The target was an IreB family regulatory phosphoprotein from Bacillota.

Target sequence: MDLTPQERQVLEVVFTALQERGYDPARQLAHFLVTGEPAYITAHRGARTQAQRLDRVRLVEALVRAYLEPQFRPSSSGNDSPHEGGRAGSG

Starting nanobody, numbered sequentially along the chain: EVQLVESGGGVVQPGGSLRLSCVASRIIYRIKLVAWYRQTPGNQRDWLATIDDEDDLLYADSVKGRFTVSRDNAKNTVYLQMNSLRPEDTALYYCRDLLRGYWGQGTLVTVSS

Co-folded model of the target and the binder:
């Protein structure tokens, strides 16, 4: 489950705007995503309006999956072996 | 540790004005992102307005046109100018540093006839 193109575009606008205004964009985005308070996102470049278009739960889910699922996924692409618990060899 | 201190509360008649101040307890710590809130008995704190160090402003609909937030960087102070005050504006007013999460002690505003 990846970010949608719209989510990626919004995050780029928001990140850039926050950076230009001297904030740590990751910190401000984290506060916004957790609280829903638009005050954490600058109005610069329309970022506050863009951020409010996000489905915050959906975005957080996508980010969590993108970071964690590769850590727990069995190895090898193209492998369709059953889930008998054994790890397939690489390749 | 940085504390915010609110001041300027008091008793005023309907239609009157007050200016509240919010200053950091230590001058070396620059206030960057500050929000004003108020609380009436039995209710949660309501957000009113936010200002950052580049004068990026945001107001709640309930106070647009009556309240103005400003800052004086030389004094490391943020202000809330409240005009056309109404009895329903009676509340304890707080400022909050949104980057550090600290609250001030609050300053009481009473609007009574």
């Amino acid at each position: 489950m990846d970010l949608t193109p719209q989510e990626r575009q919004v995050l780029e606008v928001v990140f850039t705007a926050l950076q230009e205004r001297g904030y740590d964009p990751a910190r401000q985005l984290a506060h916004f995503l957790v609280t829903g308070e638009p005050a954490y996102i600058t109005a610069h470049r329309g970022a506050r309006t863009q951020a409010q278009r996000l489905d915050r739960v959906r975005l957080v889910e996508a980010l969590v999956r993108a970071y964690l699922e590769p850590q727990f996924r069995p190895s090898s692409s193209g492998n369709d072996s059953p889930h008998e618990g054994g790890r397939a060899g690489s390749g | 540790e940085v504390q915010l201190v609110e001041s300027g509360g008091g008793v005023v008649q309907p239609g009157g004005s007050l200016r509240l101040s919010c200053v950091a307890s230590r001058i070396i710590y620059r206030i960057k992102l500050v929000a004003w809130y108020r609380q009436t008995p039995g209710n949660q704190r309501d957000w009113l307005a936010t200002i950052d160090d580049e004068d990026d402003l945001l107001y709640a609909d309930s106070v647009k046109g009556r309240f103005t937030v400003s800052r004086d960087n030389a004094k490391n102070t943020v202000y809330l100018q409240m005009n056309s005050l109404r009895p329903e504006d009676t509340a304890l007013y707080y400022c909050r540093d949104l980057l550090r999460g600290y609250w001030g002690q609050g300053t009481l505003v009473t609007v009574s006839s």

All structures and outcomes described here came from computed predictions of the interface, and no affinity was measured.

## Design 1: Leu33

With the starting nanobody as the template (the best design so far), changing leucine 33 to phenylalanine sharply lowered predicted affinity. This CDR1 leucine had packed against Tyr23 in a target loop, and the variant could not be placed on the target with confidence. The larger, rigid ring may have been too bulky for the site.

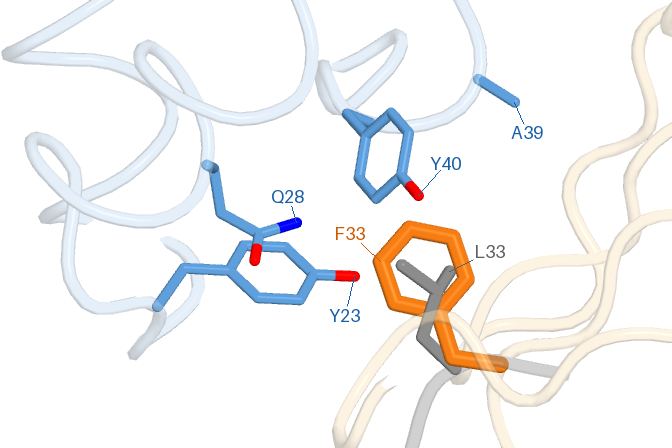
Leucine 33 to phenylalanine near target Tyr23, Gln28, Ala39 and Tyr40, with the old side chain gray, the new one orange and target residues blue. Each close-up shows one of several predicted models, with close polar atoms joined by dashes; a bond that most other predictions lack is treated as absent in the text.

## Design 2: Leu98

Predicted affinity after changing leucine 98 to glutamate stood far below that of the template. The CDR3 leucine had rested against the target's helical Tyr40, and no reliable complex emerged without it. A carboxylate was probably a poor partner for that aromatic surface, particularly with target Glu37 nearby.

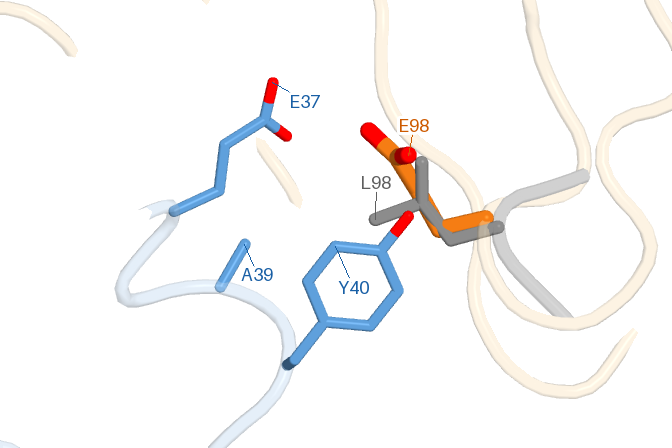
Leucine 98 to glutamate, overlaid on the template's pose, with target Glu37, Ala39 and Tyr40.

## Design 3: Leu98

Carrying leucine 98 to methionine, the nanobody was predicted to bind about as well as the template. Methionine packed on target Tyr40 as leucine had, suggesting that a flexible hydrophobic side chain of similar size sufficed. The template retained leucine.

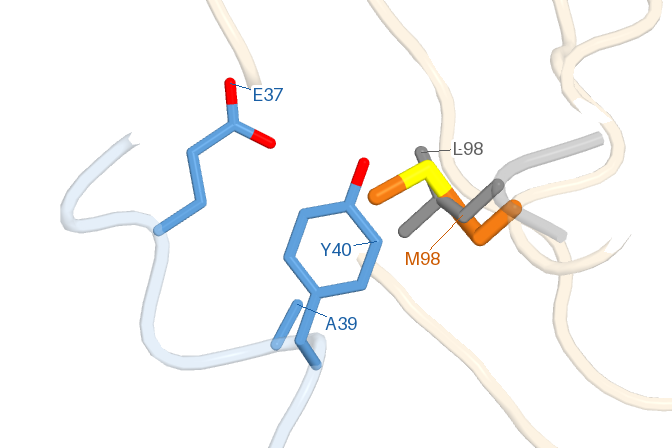
Leucine 98 to methionine beside target Glu37, Ala39 and Tyr40.

## Design 4: Leu33 and Leu58

Introduced together, leucine 33 to phenylalanine and leucine 58 to glutamine greatly loosened modelled binding. The leucines had contacted target Tyr23 and, from CDR2, a helical patch formed by target Pro38, Ala39 and Arg48. The variant's position was uncertain. Since Phe33 alone had been similarly damaging, the glutamine's contribution could not be judged.

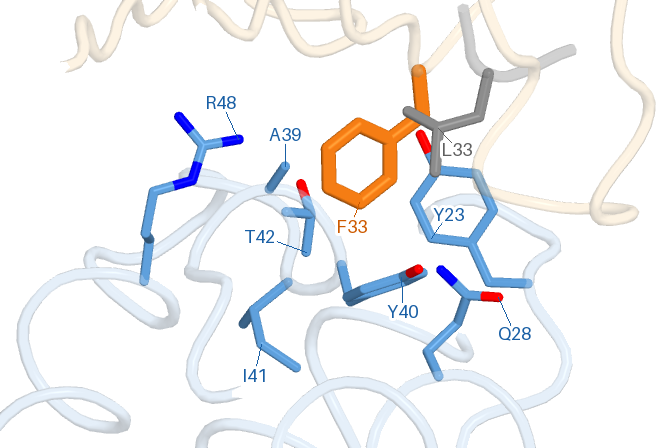
Leucine 33 to phenylalanine, with target residues including Tyr23, Gln28, Ala39 and Tyr40.

## Design 5: Lys32 and Glu54

Relative to the template, lysine 32 to histidine with glutamate 54 to aspartate reduced computed affinity considerably. In CDR1, Lys32 had hydrogen-bonded to the backbone of target Arg21 and packed on Tyr23, while Glu54 in CDR2 lay against Arg21. No dependable binding mode was found. Histidine may have lacked lysine's reach, although the two substitutions were not separated.

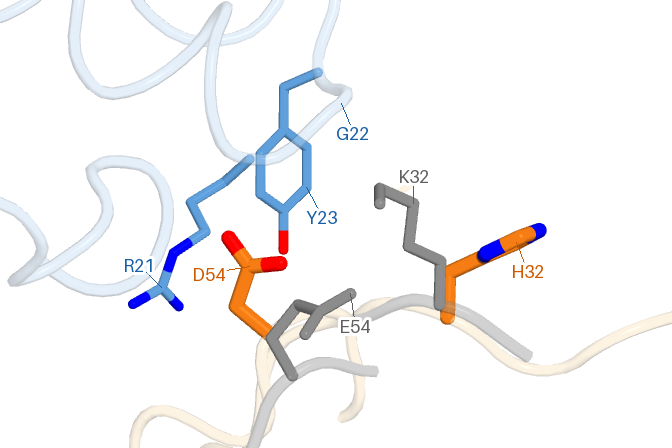
Lysine 32 to histidine and glutamate 54 to aspartate, overlaid on the template's pose, with target Arg21, Gly22 and Tyr23.

## Design 6: Leu99 and Arg100

After leucine 99 to threonine and arginine 100 to glutamate, predicted affinity stood above that of the template. Thr99 preserved the packing on target Tyr23, though this model lacked the backbone hydrogen bond from residue 99 to target Arg27. Arg100 had only grazed Arg27, whereas Glu100 formed a salt bridge with it. Exchanging a like charge for an opposite one plausibly helped, but neither substitution was tested alone. Both CDR3 changes entered the template.

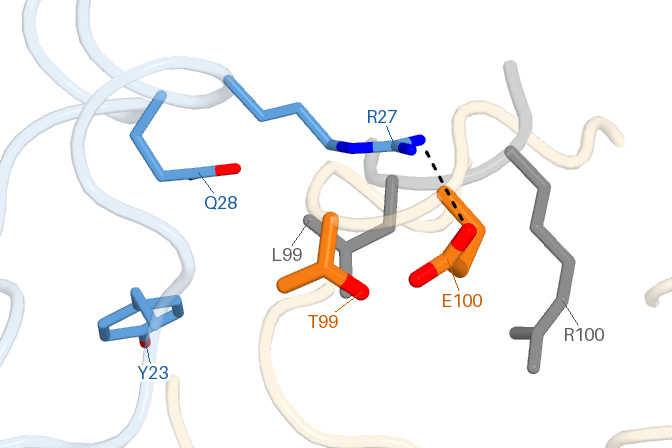
Leucine 99 to threonine and arginine 100 to glutamate near target Tyr23, Arg27 and Gln28.

## Design 7: Glu54

With glutamate 54 changed to glycine, the nanobody was expected to bind more strongly than the template. Glycine gave up most of the contact with target Arg21, but the neighbouring Asp52 and Asp53 both gained salt bridges to that arginine. Removing the side chain may have supplied the room or flexibility for these pairings. Gly54 was carried forward.

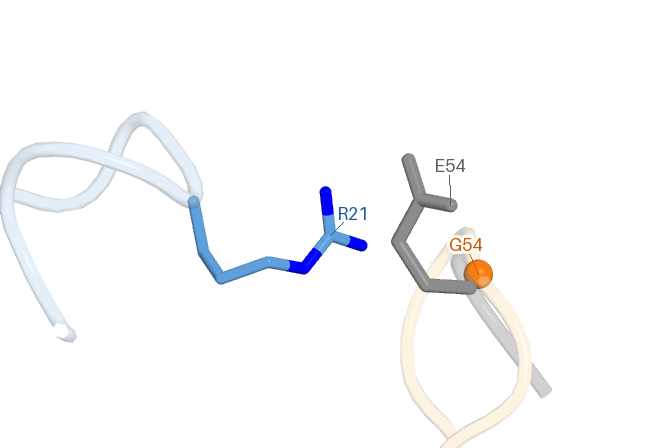
Glutamate 54 to glycine beside target Arg21.

## Design 8: Thr50

Built into the new template, threonine 50 to serine tightened predicted binding. The CDR2 threonine had packed on target Ala39, which serine scarcely reached. Reduced contact did not itself explain the gain, although losing a methyl group may have eased a close fit. Ser50 joined the template.

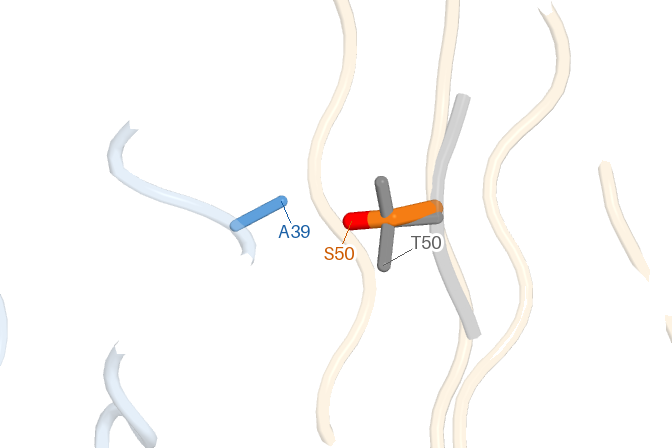
Threonine 50 to serine beside target Ala39.

## Design 9: Val34

Against this baseline, valine 34 to alanine markedly lowered modelled affinity. Neither residue made a persistent target contact, yet the surrounding interface shifted. The nanobody gained some interactions, including Leu33 packing on target Tyr40, but lost others, including the Asp52 salt bridge to target Arg21 and Lys32 packing on target Gly22. Valine probably supported the conformation of CDR1 from within.

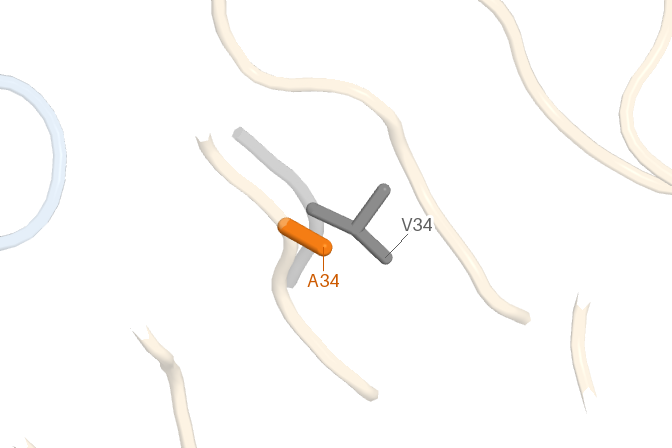
Valine 34 to alanine, with no target residue close enough to be drawn.

## Design 10: Leu58

Computed affinity after leucine 58 to glutamate fell well short of the template's. Leucine had covered target Pro38, Ala39 and Arg48, and the variant yielded no trustworthy complex. Although glutamate could in principle pair with the arginine, the patch apparently needed nonpolar contact more.

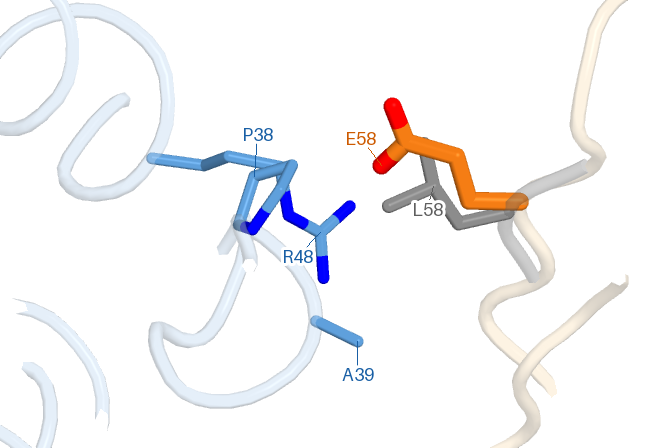
Leucine 58 to glutamate, overlaid on the template's pose, with target Pro38, Ala39 and Arg48.

## Design 11: Leu58 and Thr99

Carrying leucine 58 to alanine and threonine 99 to tyrosine, the nanobody was predicted to be a much weaker binder. Ala58 lost the packing on target Pro38 and Ala39 and only brushed Arg48. Tyr99 kept both contacts that Thr99 made in the current template, packing on target Tyr23 and a backbone hydrogen bond to Arg27. The uncovered patch was thus the likelier cause, though the tyrosine could not be excluded.

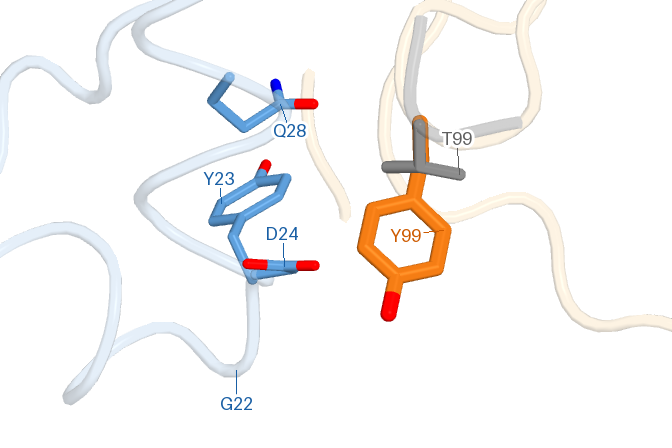
Threonine 99 to tyrosine near target Gly22, Tyr23, Asp24 and Gln28.

## Design 12: Leu58

Engineered into the template, leucine 58 to aspartate substantially loosened predicted binding. Asp58 formed a salt bridge with target Arg48, and Asp52 gained a hydrogen bond to target Tyr23, but leucine's packing on Pro38, Ala39 and Arg48 disappeared. Consistent with the glutamate variant, charge pairing appeared unable to replace hydrophobic coverage here.

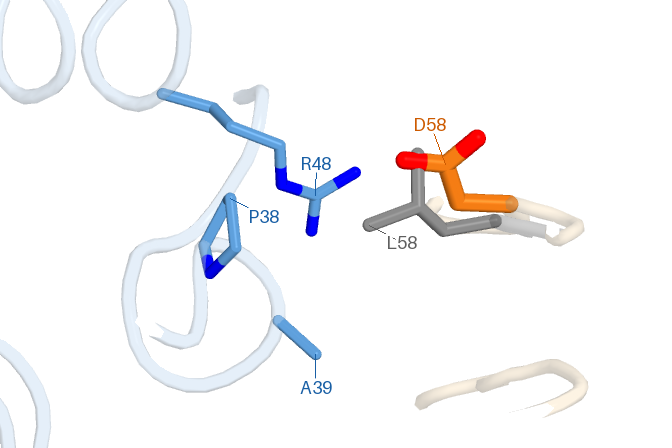
Leucine 58 to aspartate beside target Pro38, Ala39 and Arg48.

## Design 13: Leu57

Compared with the template, leucine 57 to glutamine lowered expected affinity. This CDR2 leucine had made only marginal contact with target Arg48, and glutamine made no lasting one. Asp52 gained hydrogen bonds to target Thr42 and the Ala43 backbone, while framework Tyr37 and Trp47 lost their packing on target Glu37 and Ala39, respectively. The effect was probably indirect, through altered seating of the nanobody.

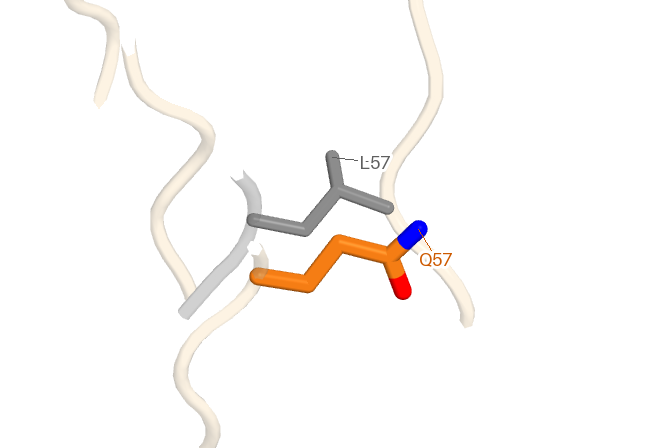
Leucine 57 to glutamine, with no target residue near enough to be shown.

## Design 14: Leu58 and Leu98

Following leucine 58 to phenylalanine and leucine 98 to arginine, predicted affinity lay far beneath the template's. Leu58 had covered target Pro38, Ala39 and Arg48, while Leu98 packed on target Ala39 and Tyr40 and hydrogen-bonded through its backbone to Gln28. The variant could not be confidently positioned. Either the added bulk or the new charge might have disrupted these adjoining hydrophobic contacts.

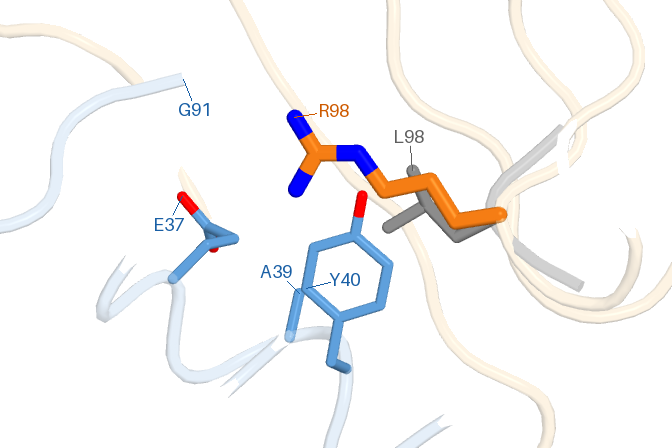
Leucine 98 to arginine near target Glu37, Ala39, Tyr40 and Gly91.

## Design 15: Lys32 and Glu100

Bearing lysine 32 to tryptophan and glutamate 100 to aspartate, the nanobody was modelled as a weaker binder than the template. Despite lying near a like charge, Lys32 had hydrogen-bonded to the target's Arg21 backbone and packed on Gly22 and Tyr23; tryptophan made only glancing contacts. Asp100 formed a salt bridge with target Arg27, where Glu100 in this template made a backbone hydrogen bond, and Asp52 switched its salt bridge from target Arg21 to Arg48. Weaker anchoring around Arg21 was a plausible cause, but neither substitution was isolated.

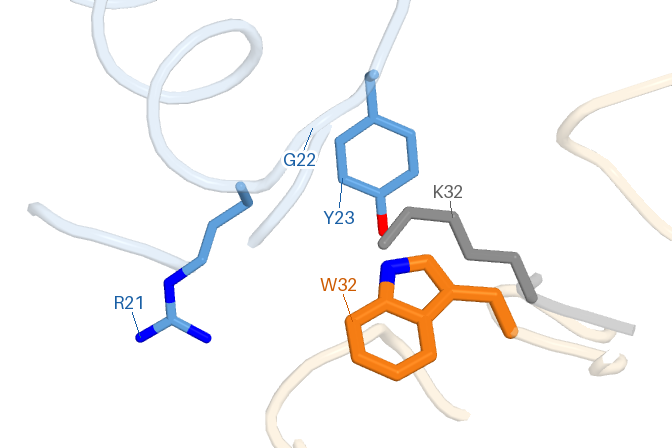
Lysine 32 to tryptophan beside target Arg21, Gly22 and Tyr23.

## Design 16: Leu33

Placed in the template, leucine 33 to isoleucine greatly weakened computed binding. Isoleucine still packed on target Tyr23, and Asp53 gained a hydrogen bond to it. However, Lys32 lost its contacts with the target's Arg21 backbone and Gly22, and Trp47 no longer packed on target Ala39. Together with the phenylalanine result, this suggested that leucine's shape mattered beyond its hydrophobicity.

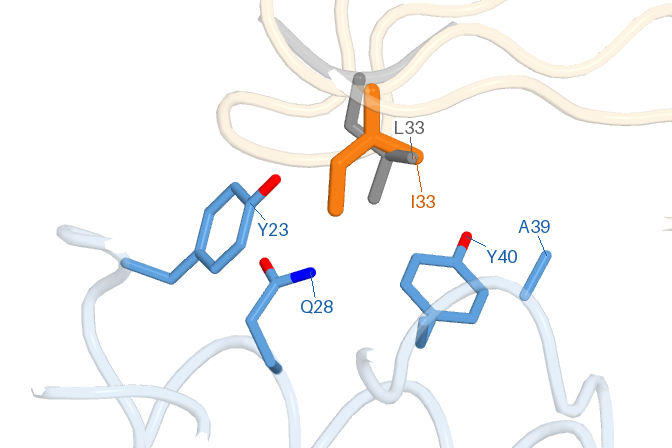
Leucine 33 to isoleucine near target Tyr23, Gln28, Ala39 and Tyr40.

## Design 17: Asp56 and Arg96

Taking the template as the baseline, aspartate 56 to phenylalanine with arginine 96 to leucine steeply reduced predicted affinity. In CDR2, Asp56 had formed a salt bridge with target Arg48 and a hydrogen bond to the Ala43 backbone; in CDR3, Arg96 had hydrogen-bonded to target Tyr40. No credible complex was obtained. Neither nonpolar replacement could supply those bonds, although their separate costs remained unknown.

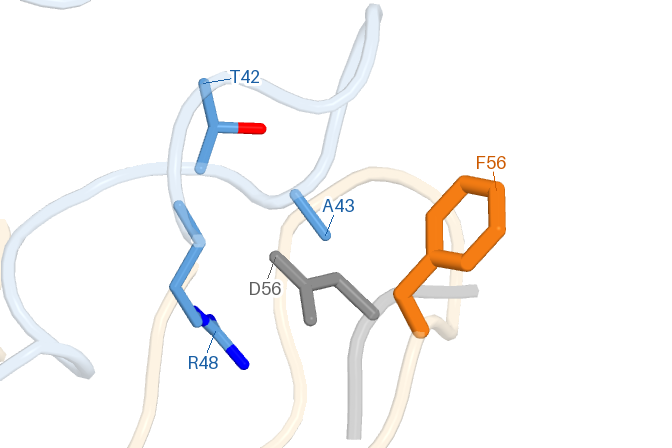
Aspartate 56 to phenylalanine near target Thr42, Ala43 and Arg48.

## The resulting nanobody and the target's preferences

Design 8 was the best overall, combining threonine 50 to serine, glutamate 54 to glycine, leucine 99 to threonine and arginine 100 to glutamate. It had a confidently modelled interface and was predicted to bind far better than the starting nanobody.

Final sequence: EVQLVESGGGVVQPGGSLRLSCVASRIIYRIKLVAWYRQTPGNQRDWLASIDDGDDLLYADSVKGRFTVSRDNAKNTVYLQMNSLRPEDTALYYCRDLTEGYWGQGTLVTVSS

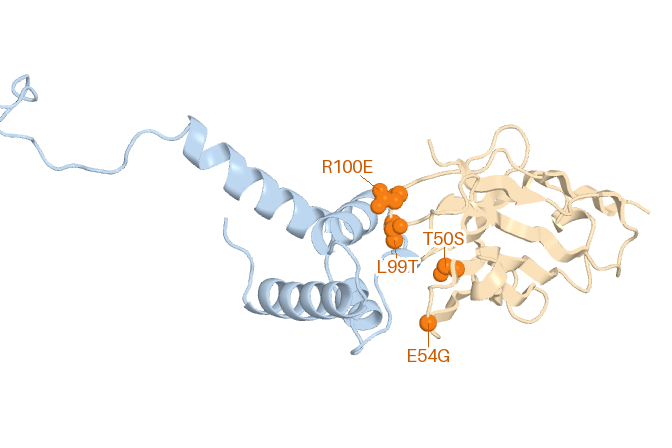
The final complex, with the target pale blue, the nanobody pale orange and side chains differing from the start as orange spheres.

The predictions favored medium-sized hydrophobic side chains at three nanobody positions: leucine at 33 against target Tyr23, leucine at 58 over target Pro38, Ala39 and Arg48, and leucine or methionine at 98 against target Tyr40. Around these, they favored acidic residues facing the target's arginines, with Asp52 and Asp53 at Arg21, Asp56 at Arg48 and Glu100, introduced alongside Thr99, near Arg27. Small residues were preferred at 50 and 54. The hydrogen bonds from Lys32 to the target's Arg21 backbone and from Arg96 to target Tyr40 also appeared worth keeping, although these residues were changed only in pairs with others.

The predictions argued against acidic residues at 58 or 98, even where a salt bridge could form, and against phenylalanine or isoleucine at 33. They also disfavored shrinking Val34 or making Leu57 polar, although these residues had little or no direct contact with the target.